# Fitting a nanobody to a CENP-V/GFA domain

How can one binder suit a surface where greasy side chains lie beside charged groups and exposed backbone? Covering nonpolar atoms is generally favorable, but a polar group stripped of water needs a new partner. Here a nanobody faces that problem on a CENP-V/GFA domain-containing protein from Pseudomonadota. All structures and outcomes are computed, and none is measured.

Target sequence: MLGQCLCGAVQFELLTRPKLYQCHCSLCRKQGGSVSNTATIVAAERFRWIQGLESIGSWVKATGFRSDFCRTCGCPVPNPLRDTPYVWVPSGLLDGDEPLGVCRA

Starting nanobody: QVQLQESGGGLVQAGGSLRLSCAASGTIDSILATGWYRQAPGKERELVAGIFFFGITFYADSVKSRFTISRDNAKNTVYLQMNSLKPEDTAVYYCAAMRRGGNSFDYWGQGTQVTVSS

Here is the predicted structure of the unmutated complex.
């Protein structure tokens, strides 16, 4: 499953079909500019960058919250979860026509 | 916003077992993952184990197969079952939480001492 930012500079691939979750906390809402942020967590071994690592900007809040984004178009992009073998992926960047399942809280 | 309370630390002989508990309170619906870190004197704090709210678990290689992380949702409590303990496991163990929307563990308990005697 391919994914990319709005301008296409940052591209990646998921080697598995993701399950999504939603977050309504204020950080997620502000990061995405919406009433929720729908994302997935995938094992690093099933995530692959295709291009555009050099185009990624990063902002880290003093508490450790990290927001990576495409410097050209501003889209939030995937980032590793520190100290885990997992990558956070914003679901809005995923290509494809088929619906994805959302994990219940 | 999230408060974490550890319990279950203590002194144990090598080969023994302990179970650590981490009770969460506050805005617990905002938690993406709960984990355990440890820090031995003179060493860096290291991740031991973690569990995502949707049940996926992960472990440091050094404790894989000996430690088990689990969660009781009714009690909002995460457990670390530590078996086959070694003197090298001696450390202060910290409960930590990663909020949804975060990418690192930002909430921390006070820590509980685990001492494994030879």

Numbering runs sequentially along each chain and follows no antibody scheme. Mutations are always in the binder, whose recognition loops are CDR1, CDR2 and CDR3. Each variant is built on the best design so far and compared with it.

## CDR2 and CDR3 against the target's strands

The first variant is Phe52→Tyr + Arg100→Gln + Phe105→Val. In CDR2, Phe52 rests against target Ile41, Leu81 and Tyr86. In CDR3, Arg100 meets target Cys23, while Phe105 grazes target Arg82 and Thr84. With these mutations, the binder likely ranks below the starting design. No reliable bound structure emerges. Adding a hydroxyl in the greasy surroundings of position 52 may be costly, but the three effects cannot be separated.

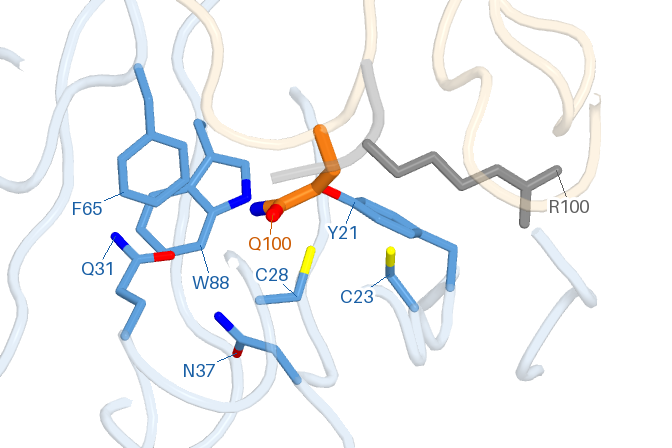
Arg100→Gln, with the old side chain gray, the new one orange, and target residues including Cys23 and Trp88 blue. The close-ups each come from a single predicted structure, whose polar contacts are dashed; only those that persist from model to model count as bonds in the text.

Next, the binder is changed by Ile56→Leu + Arg100→Lys, at residues touching target Tyr86 and Cys23, respectively. Predicted binding improves, and both mutations are carried forward. Each new side chain keeps its predecessor's partner and chemical character, so the contacts do not explain the gain.

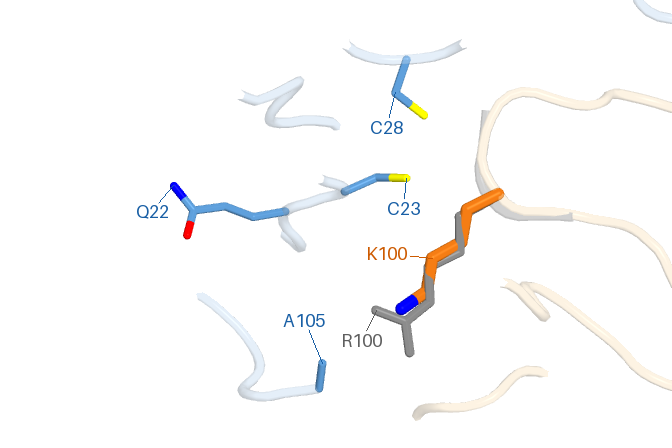
Arg100→Lys beside target Gln22, Cys23 and Cys28.

Phe54→Asn + Asn103→Gln replaces a ring lying on target Ile41 and lengthens a residue that contacts target Arg66 and hydrogen-bonds to the target backbone at Arg66 and Arg82. The binder's modelled hold is weaker. Asn54 only brushes target Ile41 and Cys103. Gln103 loses the Arg82 bond but reaches target Leu81 and bonds to target Asn79. Lost nonpolar packing may outweigh those additions.

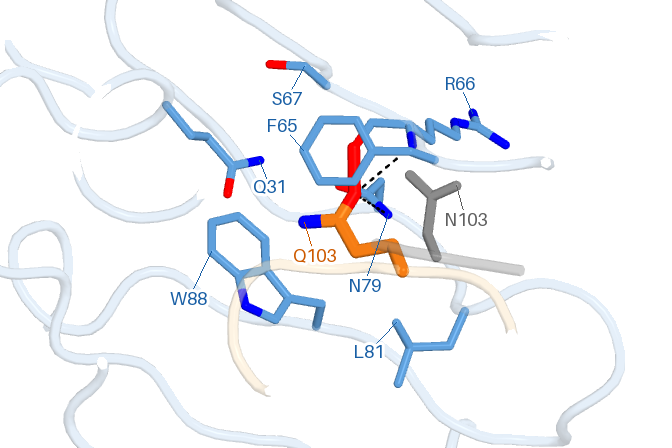
Asn103→Gln among target Arg66, Asn79 and Leu81.

## CDR1 and its neighboring loops

Leu32→Phe + Lys100→Arg enlarges the CDR1 residue on target Tyr21 and restores arginine beside target Cys23. This variant is predicted to engage less strongly than the best design so far. Phe32 adds target Ile41, Arg100 adds target Cys25, and binder Ser104 bonds to target Arg82. However, framework Tyr37 loses its hydrogen bond and packing with target Asp83, and binder Phe52 leaves target Tyr86. Larger side chains may gain local contacts while unseating the rest of the binder.

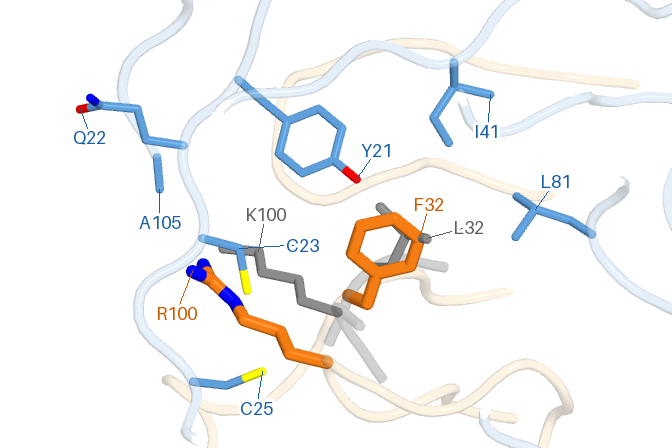
Leu32→Phe + Lys100→Arg near target Tyr21, Cys23, Cys25 and Ile41.

Leu32→Phe + Asn103→Gln alters the contact with target Tyr21 together with the residue bonded to target Arg66 and Arg82. Computed engagement wanes. The binder cannot be placed with confidence, so crowding by the larger side chains is only a possibility.

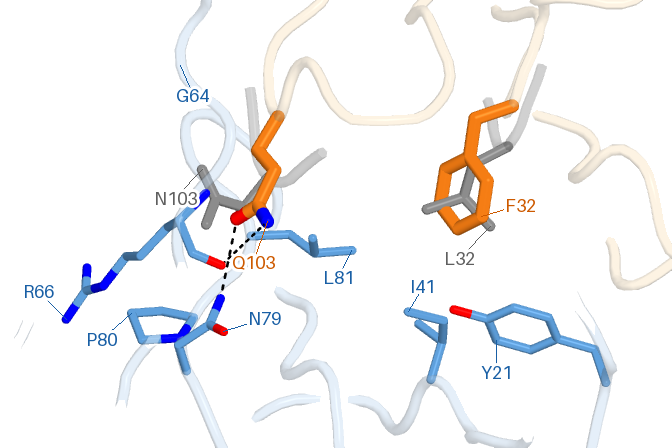
Leu32→Phe + Asn103→Gln with target Tyr21, Ile41 and Arg66.

Phe54→Asn + Lys100→Arg changes the residues resting on target Ile41 and Cys23. The pair decreases predicted affinity. Asn54 now meets target Tyr21, which binder Leu32 no longer touches, and Arg100 extends to target Cys28 and Trp88. Binder Phe52 gains target Thr84, and binder Thr57 makes a backbone hydrogen bond to target Tyr86. This rearrangement may be poor compensation for losing an aromatic ring.

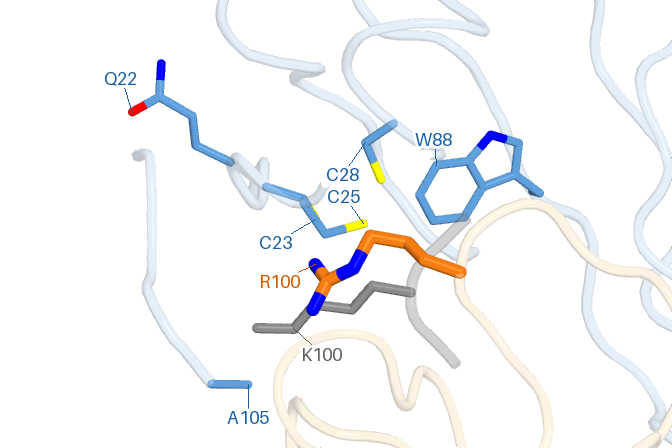
Lys100→Arg beside target Cys23, Cys28 and Trp88.

Leu32→Phe + Phe53→Ile + Phe54→Asn reworks one patch: Leu32 and Phe53 share target Tyr21, Phe53 also reaches target Ala105, and Phe54 covers target Ile41. The resulting binder likely ranks below the best design so far. Its placement is uncertain. The patch may lose its nonpolar fit, though no single mutation can be blamed.

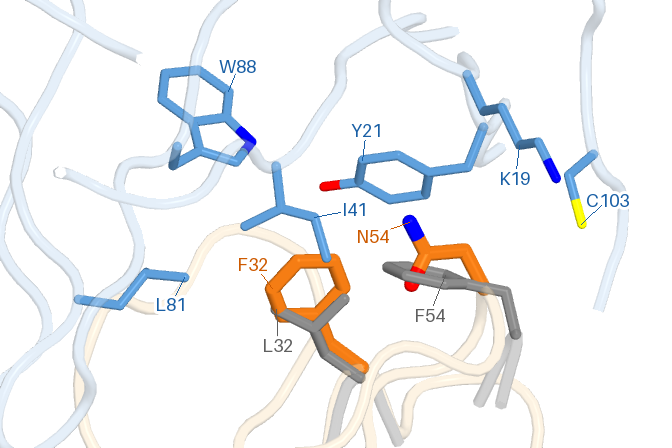
Leu32→Phe + Phe54→Asn around target Tyr21 and Ile41.

## CDR3 along the target backbone, with CDR2 alongside

Phe52→Gln + Thr57→Ile + Asn103→Ser replaces the ring among target Ile41, Leu81 and Tyr86, a threonine skimming that same tyrosine, and the asparagine bonded to target Arg66 and Arg82. What follows is a large predicted impairment, with no dependable bound arrangement. A polar amide plausibly suits the hydrophobic cluster poorly, and serine may be too short to reproduce asparagine's contacts.

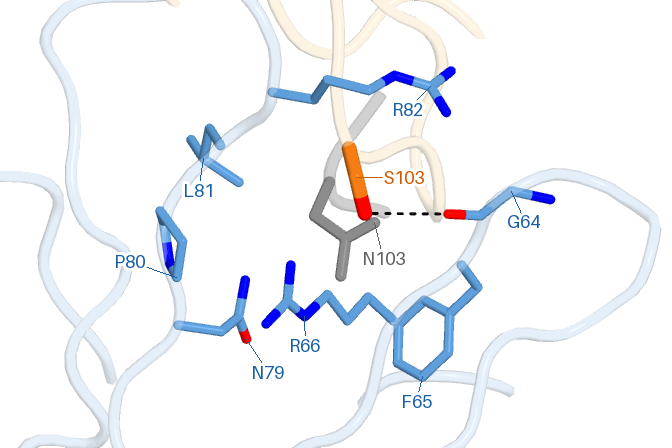
Asn103→Ser near target Arg66, Asn79 and Arg82.

In Phe53→Ile + Gly102→Tyr + Asn103→Gln, the outgoing phenylalanine touches target Tyr21 and Ala105, the glycine scarcely reaches target Phe65 and Leu81, and the asparagine bonds to target Arg66 and Arg82. The modelled hold is stronger, and all three mutations are kept. Tyr102 lies against target Leu27 and Phe65, while Ile53 retains target Tyr21. Gln103 contacts target Arg66 and Leu81, keeping only the Arg82 bond. Binder Phe54 shifts from target Ile41 to Lys19 and Leu20, and binder Phe52 adds target Thr84. A ring covering surface that glycine leaves open is a plausible contributor, although this variant does not isolate it.

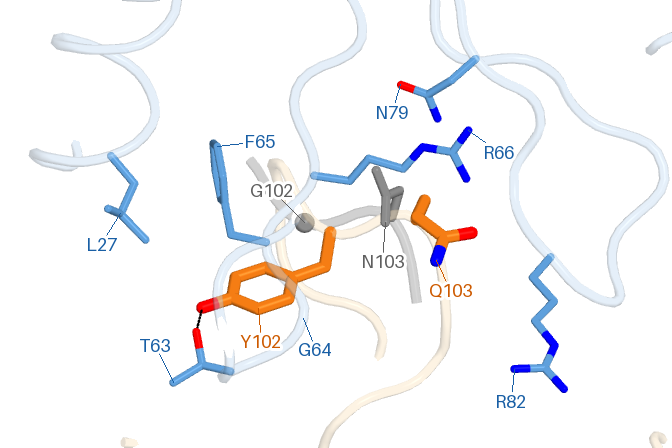
Gly102→Tyr + Asn103→Gln with target Leu27, Phe65 and Arg66.

Phe52→Val + Tyr102→Thr removes the ring on target Ile41, Leu81, Thr84 and Tyr86 and the ring on target Leu27 and Phe65. This variant is expected to engage far less strongly than the best design so far. Val52 touches target Tyr21 instead, and Thr102 touches target Thr63. Binder Tyr37 loses its bond to target Asp83, and binder Leu56 and Thr57 lose their interactions with target Tyr86. Short, branched side chains probably cannot fill the vacated spaces, letting the interface shift.

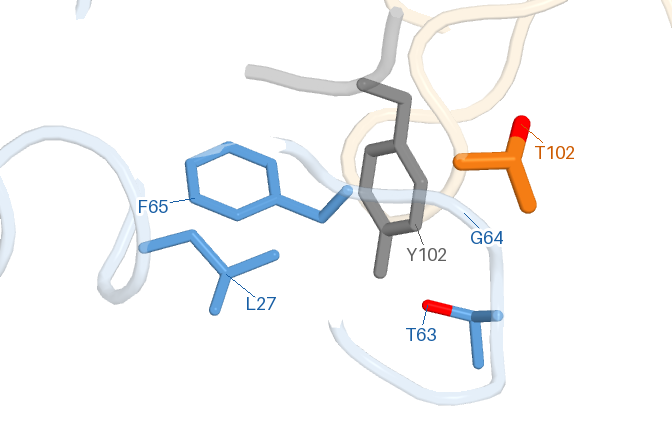
Tyr102→Thr beside target Leu27, Thr63 and Phe65.

Tyr102→Ser + Gln103→Asn shortens the residue on target Leu27 and Phe65 and its neighbor on target Arg66, Leu81 and Arg82. Predicted engagement weakens. Both new residues hydrogen-bond to the backbone of target Gly64, Asn103 keeps glutamine's partners, and binder Leu47 meets target Asp83. The ring's packing is gone, however, and hydrogen bonds that merely replace bonds to water may not repay that loss.

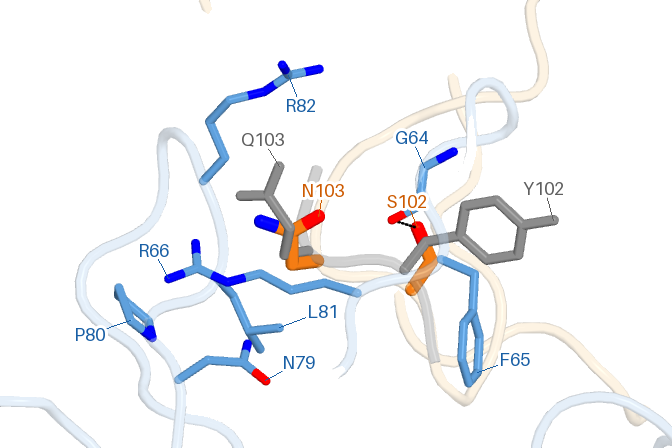
Tyr102→Ser + Gln103→Asn along target Gly64, Phe65 and Arg66.

Gly101→Asp + Asp106→Leu changes a glycine lightly touching target Cys28, Phe65 and Arg66, and an aspartate with no steady partner. The change greatly decreases computed affinity. Asp101 meets target Cys25, and Leu106 grazes target Thr63. Binder Tyr102 leaves target Phe65, while binder Gln103 trades its contacts with target Arg66 and Arg82 for a bond to target Asn79. The loop may need glycine's small size or backbone freedom to seat these neighbors.

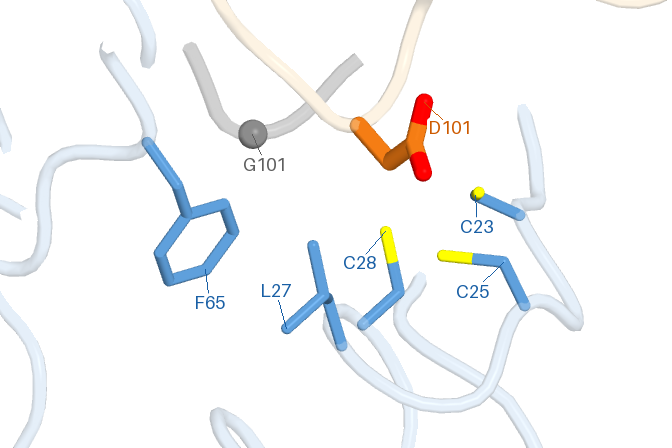
Gly101→Asp near target Cys25, Cys28 and Phe65.

Leu56→Tyr + Asp106→Tyr replaces a leucine now touching target Ile41 and Tyr86, along with the unpartnered aspartate. With this pair, the binder likely ranks above the best design so far, and both are carried forward. Tyr56 keeps leucine's partners, Tyr106 rests on target Thr63, and binder Gln103 gains a backbone-to-backbone bond with target Gly64. Broader rings may cover more surface, and either could supply the benefit.

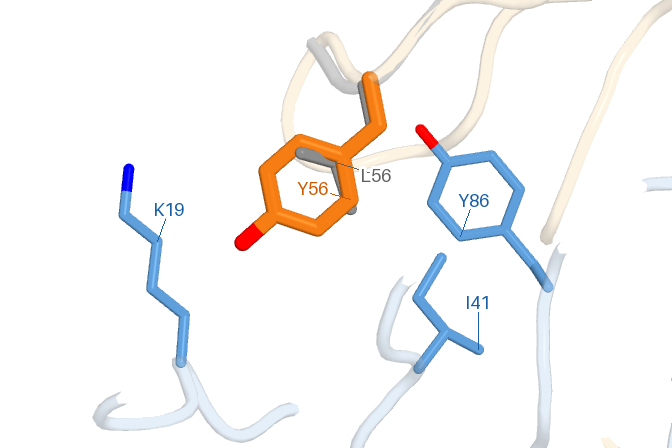
Leu56→Tyr beside target Lys19, Ile41 and Tyr86.

## The face around target Tyr21, Ile41 and Tyr86

Leu32→Phe + Phe54→Asn acts on residues with shared partners: both now touch target Tyr21 and Ile41, and Phe54 also reaches target Lys19, Leu20 and Cys103. The predicted hold is far weaker, and no trustworthy complex results. A ring at position 32 apparently cannot stand in for the one removed from 54.

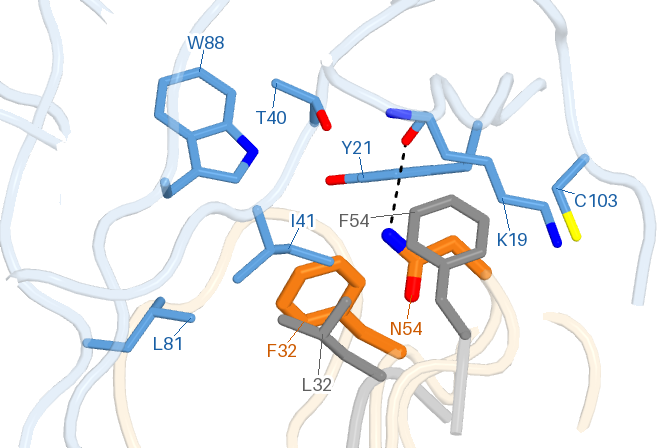
Leu32→Phe + Phe54→Asn among target Lys19, Tyr21, Ile41 and Cys103.

The binder is next changed by Leu32→Phe + Tyr56→Leu + Met98→Pro. Leu32 contacts target Tyr21 and Ile41, Tyr56 contacts target Ile41 and Tyr86, and Met98 lies on target Leu81. Modelled binding is severely impaired, leaving the new contacts unresolved. Proline restricts the backbone and might distort the base of CDR3, but both accompanying mutations are also suspects.

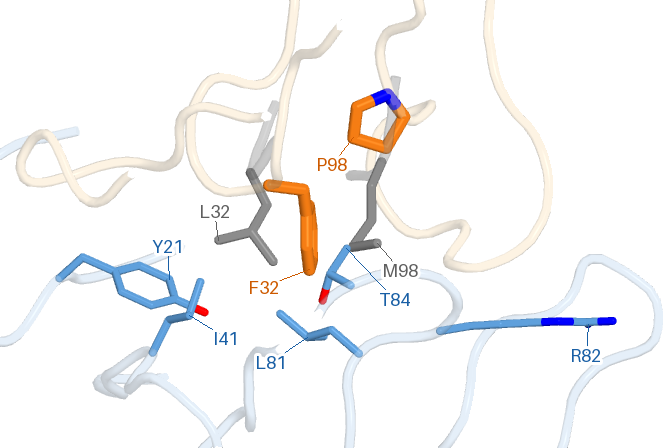
Leu32→Phe + Met98→Pro with target Tyr21, Ile41 and Leu81.

Phe54→Asn + Phe58→Met exchanges the ring in the target's Tyr21 and Ile41 patch and another lying along target Thr84, Pro85 and Tyr86. This variant is predicted to engage far less strongly than the best design so far. No convincing orientation is found. Asparagine is polar and methionine is flexible, so neither may substitute for a flat, rigid, nonpolar face.

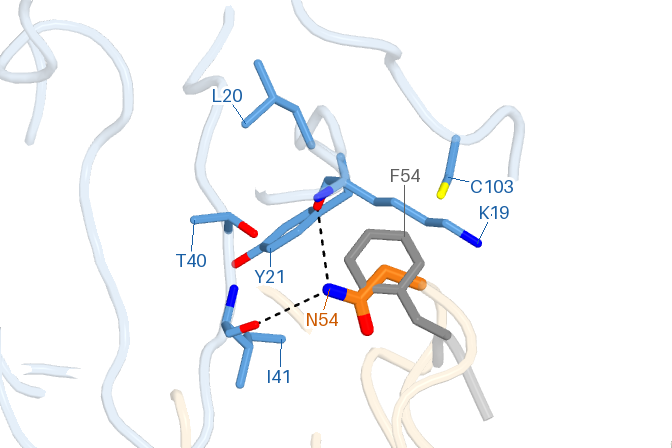
Phe54→Asn beside target Lys19, Leu20, Tyr21 and Ile41.

Phe54→Asn + Lys100→Arg returns in the current setting, where Phe54 spans target Lys19, Leu20, Tyr21, Ile41 and Cys103, and Lys100 touches target Tyr21 and Cys23. Computed engagement falls sharply, and the bound geometry is uncertain. The penalty exceeds this pair's earlier one, perhaps because Phe54 now has more packing to lose.

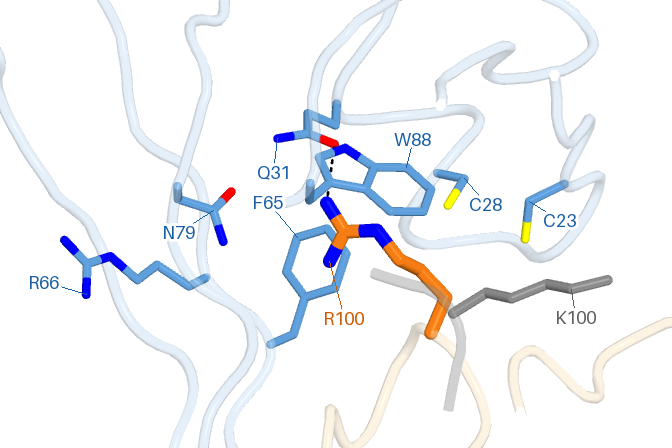
Lys100→Arg near target Cys23, Phe65 and Trp88.

Leu32→Phe + Phe58→Met adds a ring at the contact with target Tyr21 and Ile41 and removes one from the contact with target Thr84, Pro85 and Tyr86. The change greatly lowers expected affinity. Without a reliable complex, crowding at one site and looser packing at the other remain conjectures.

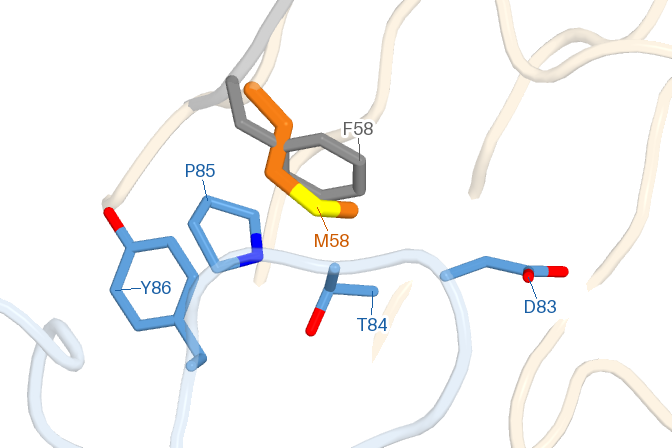
Phe58→Met laid onto the earlier design's pose, beside target Thr84, Pro85 and Tyr86.

## The whole interface

The best design overall differs from the start by Phe53→Ile + Ile56→Tyr + Arg100→Lys + Gly102→Tyr + Asn103→Gln + Asp106→Tyr. It is predicted to bind far better than the starting nanobody, with moderate confidence in its modelled interface.

Final sequence: QVQLQESGGGLVQAGGSLRLSCAASGTIDSILATGWYRQAPGKERELVAGIFIFGYTFYADSVKSRFTISRDNAKNTVYLQMNSLKPEDTAVYYCAAMRKGYQSFYYWGQGTQVTVSS

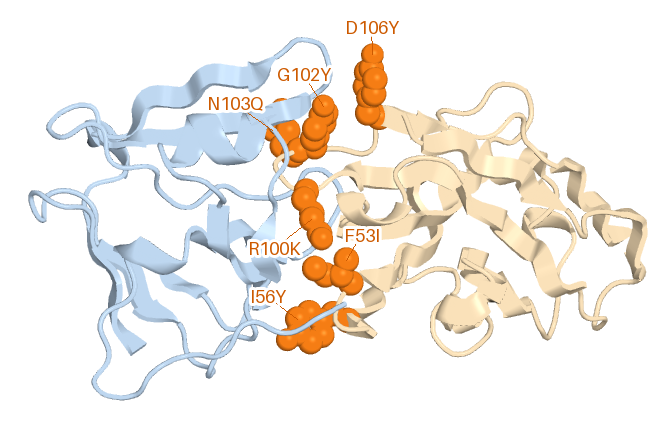
The final complex, with the target pale blue, the binder pale orange, and side chains that differ from the start as orange spheres.

The predictions favor a largely aromatic CDR2 over the target's nonpolar face. Binder Phe52 and Tyr56 cover target Ile41 and Tyr86, binder Phe54 spreads around target Tyr21, and binder Phe58 follows target Thr84 to Tyr86. The binder's nonaromatic Leu32, Ile53 and Met98 complete this packing, while its Tyr37 hydrogen-bonds to target Asp83.

In CDR3, they favor lysine at 100, glycine at 101, and tyrosines at 102 and 106 against the target's Thr63 to Phe65 stretch. The backbone provides the polar pairing, with binder Gly101 bonded to target Arg66 and binder Gln103 to target Gly64 and Arg82.

They disfavor smaller or more polar replacements for the binder's rings at 52, 54 and 102, as well as phenylalanine at 32, methionine at 58, proline at 98, arginine at 100 and aspartate at 101. Because every variant combines mutations, these individual preferences are inferences. Together they point to extending nonpolar coverage while avoiding new contacts that unseat the rest of the interface.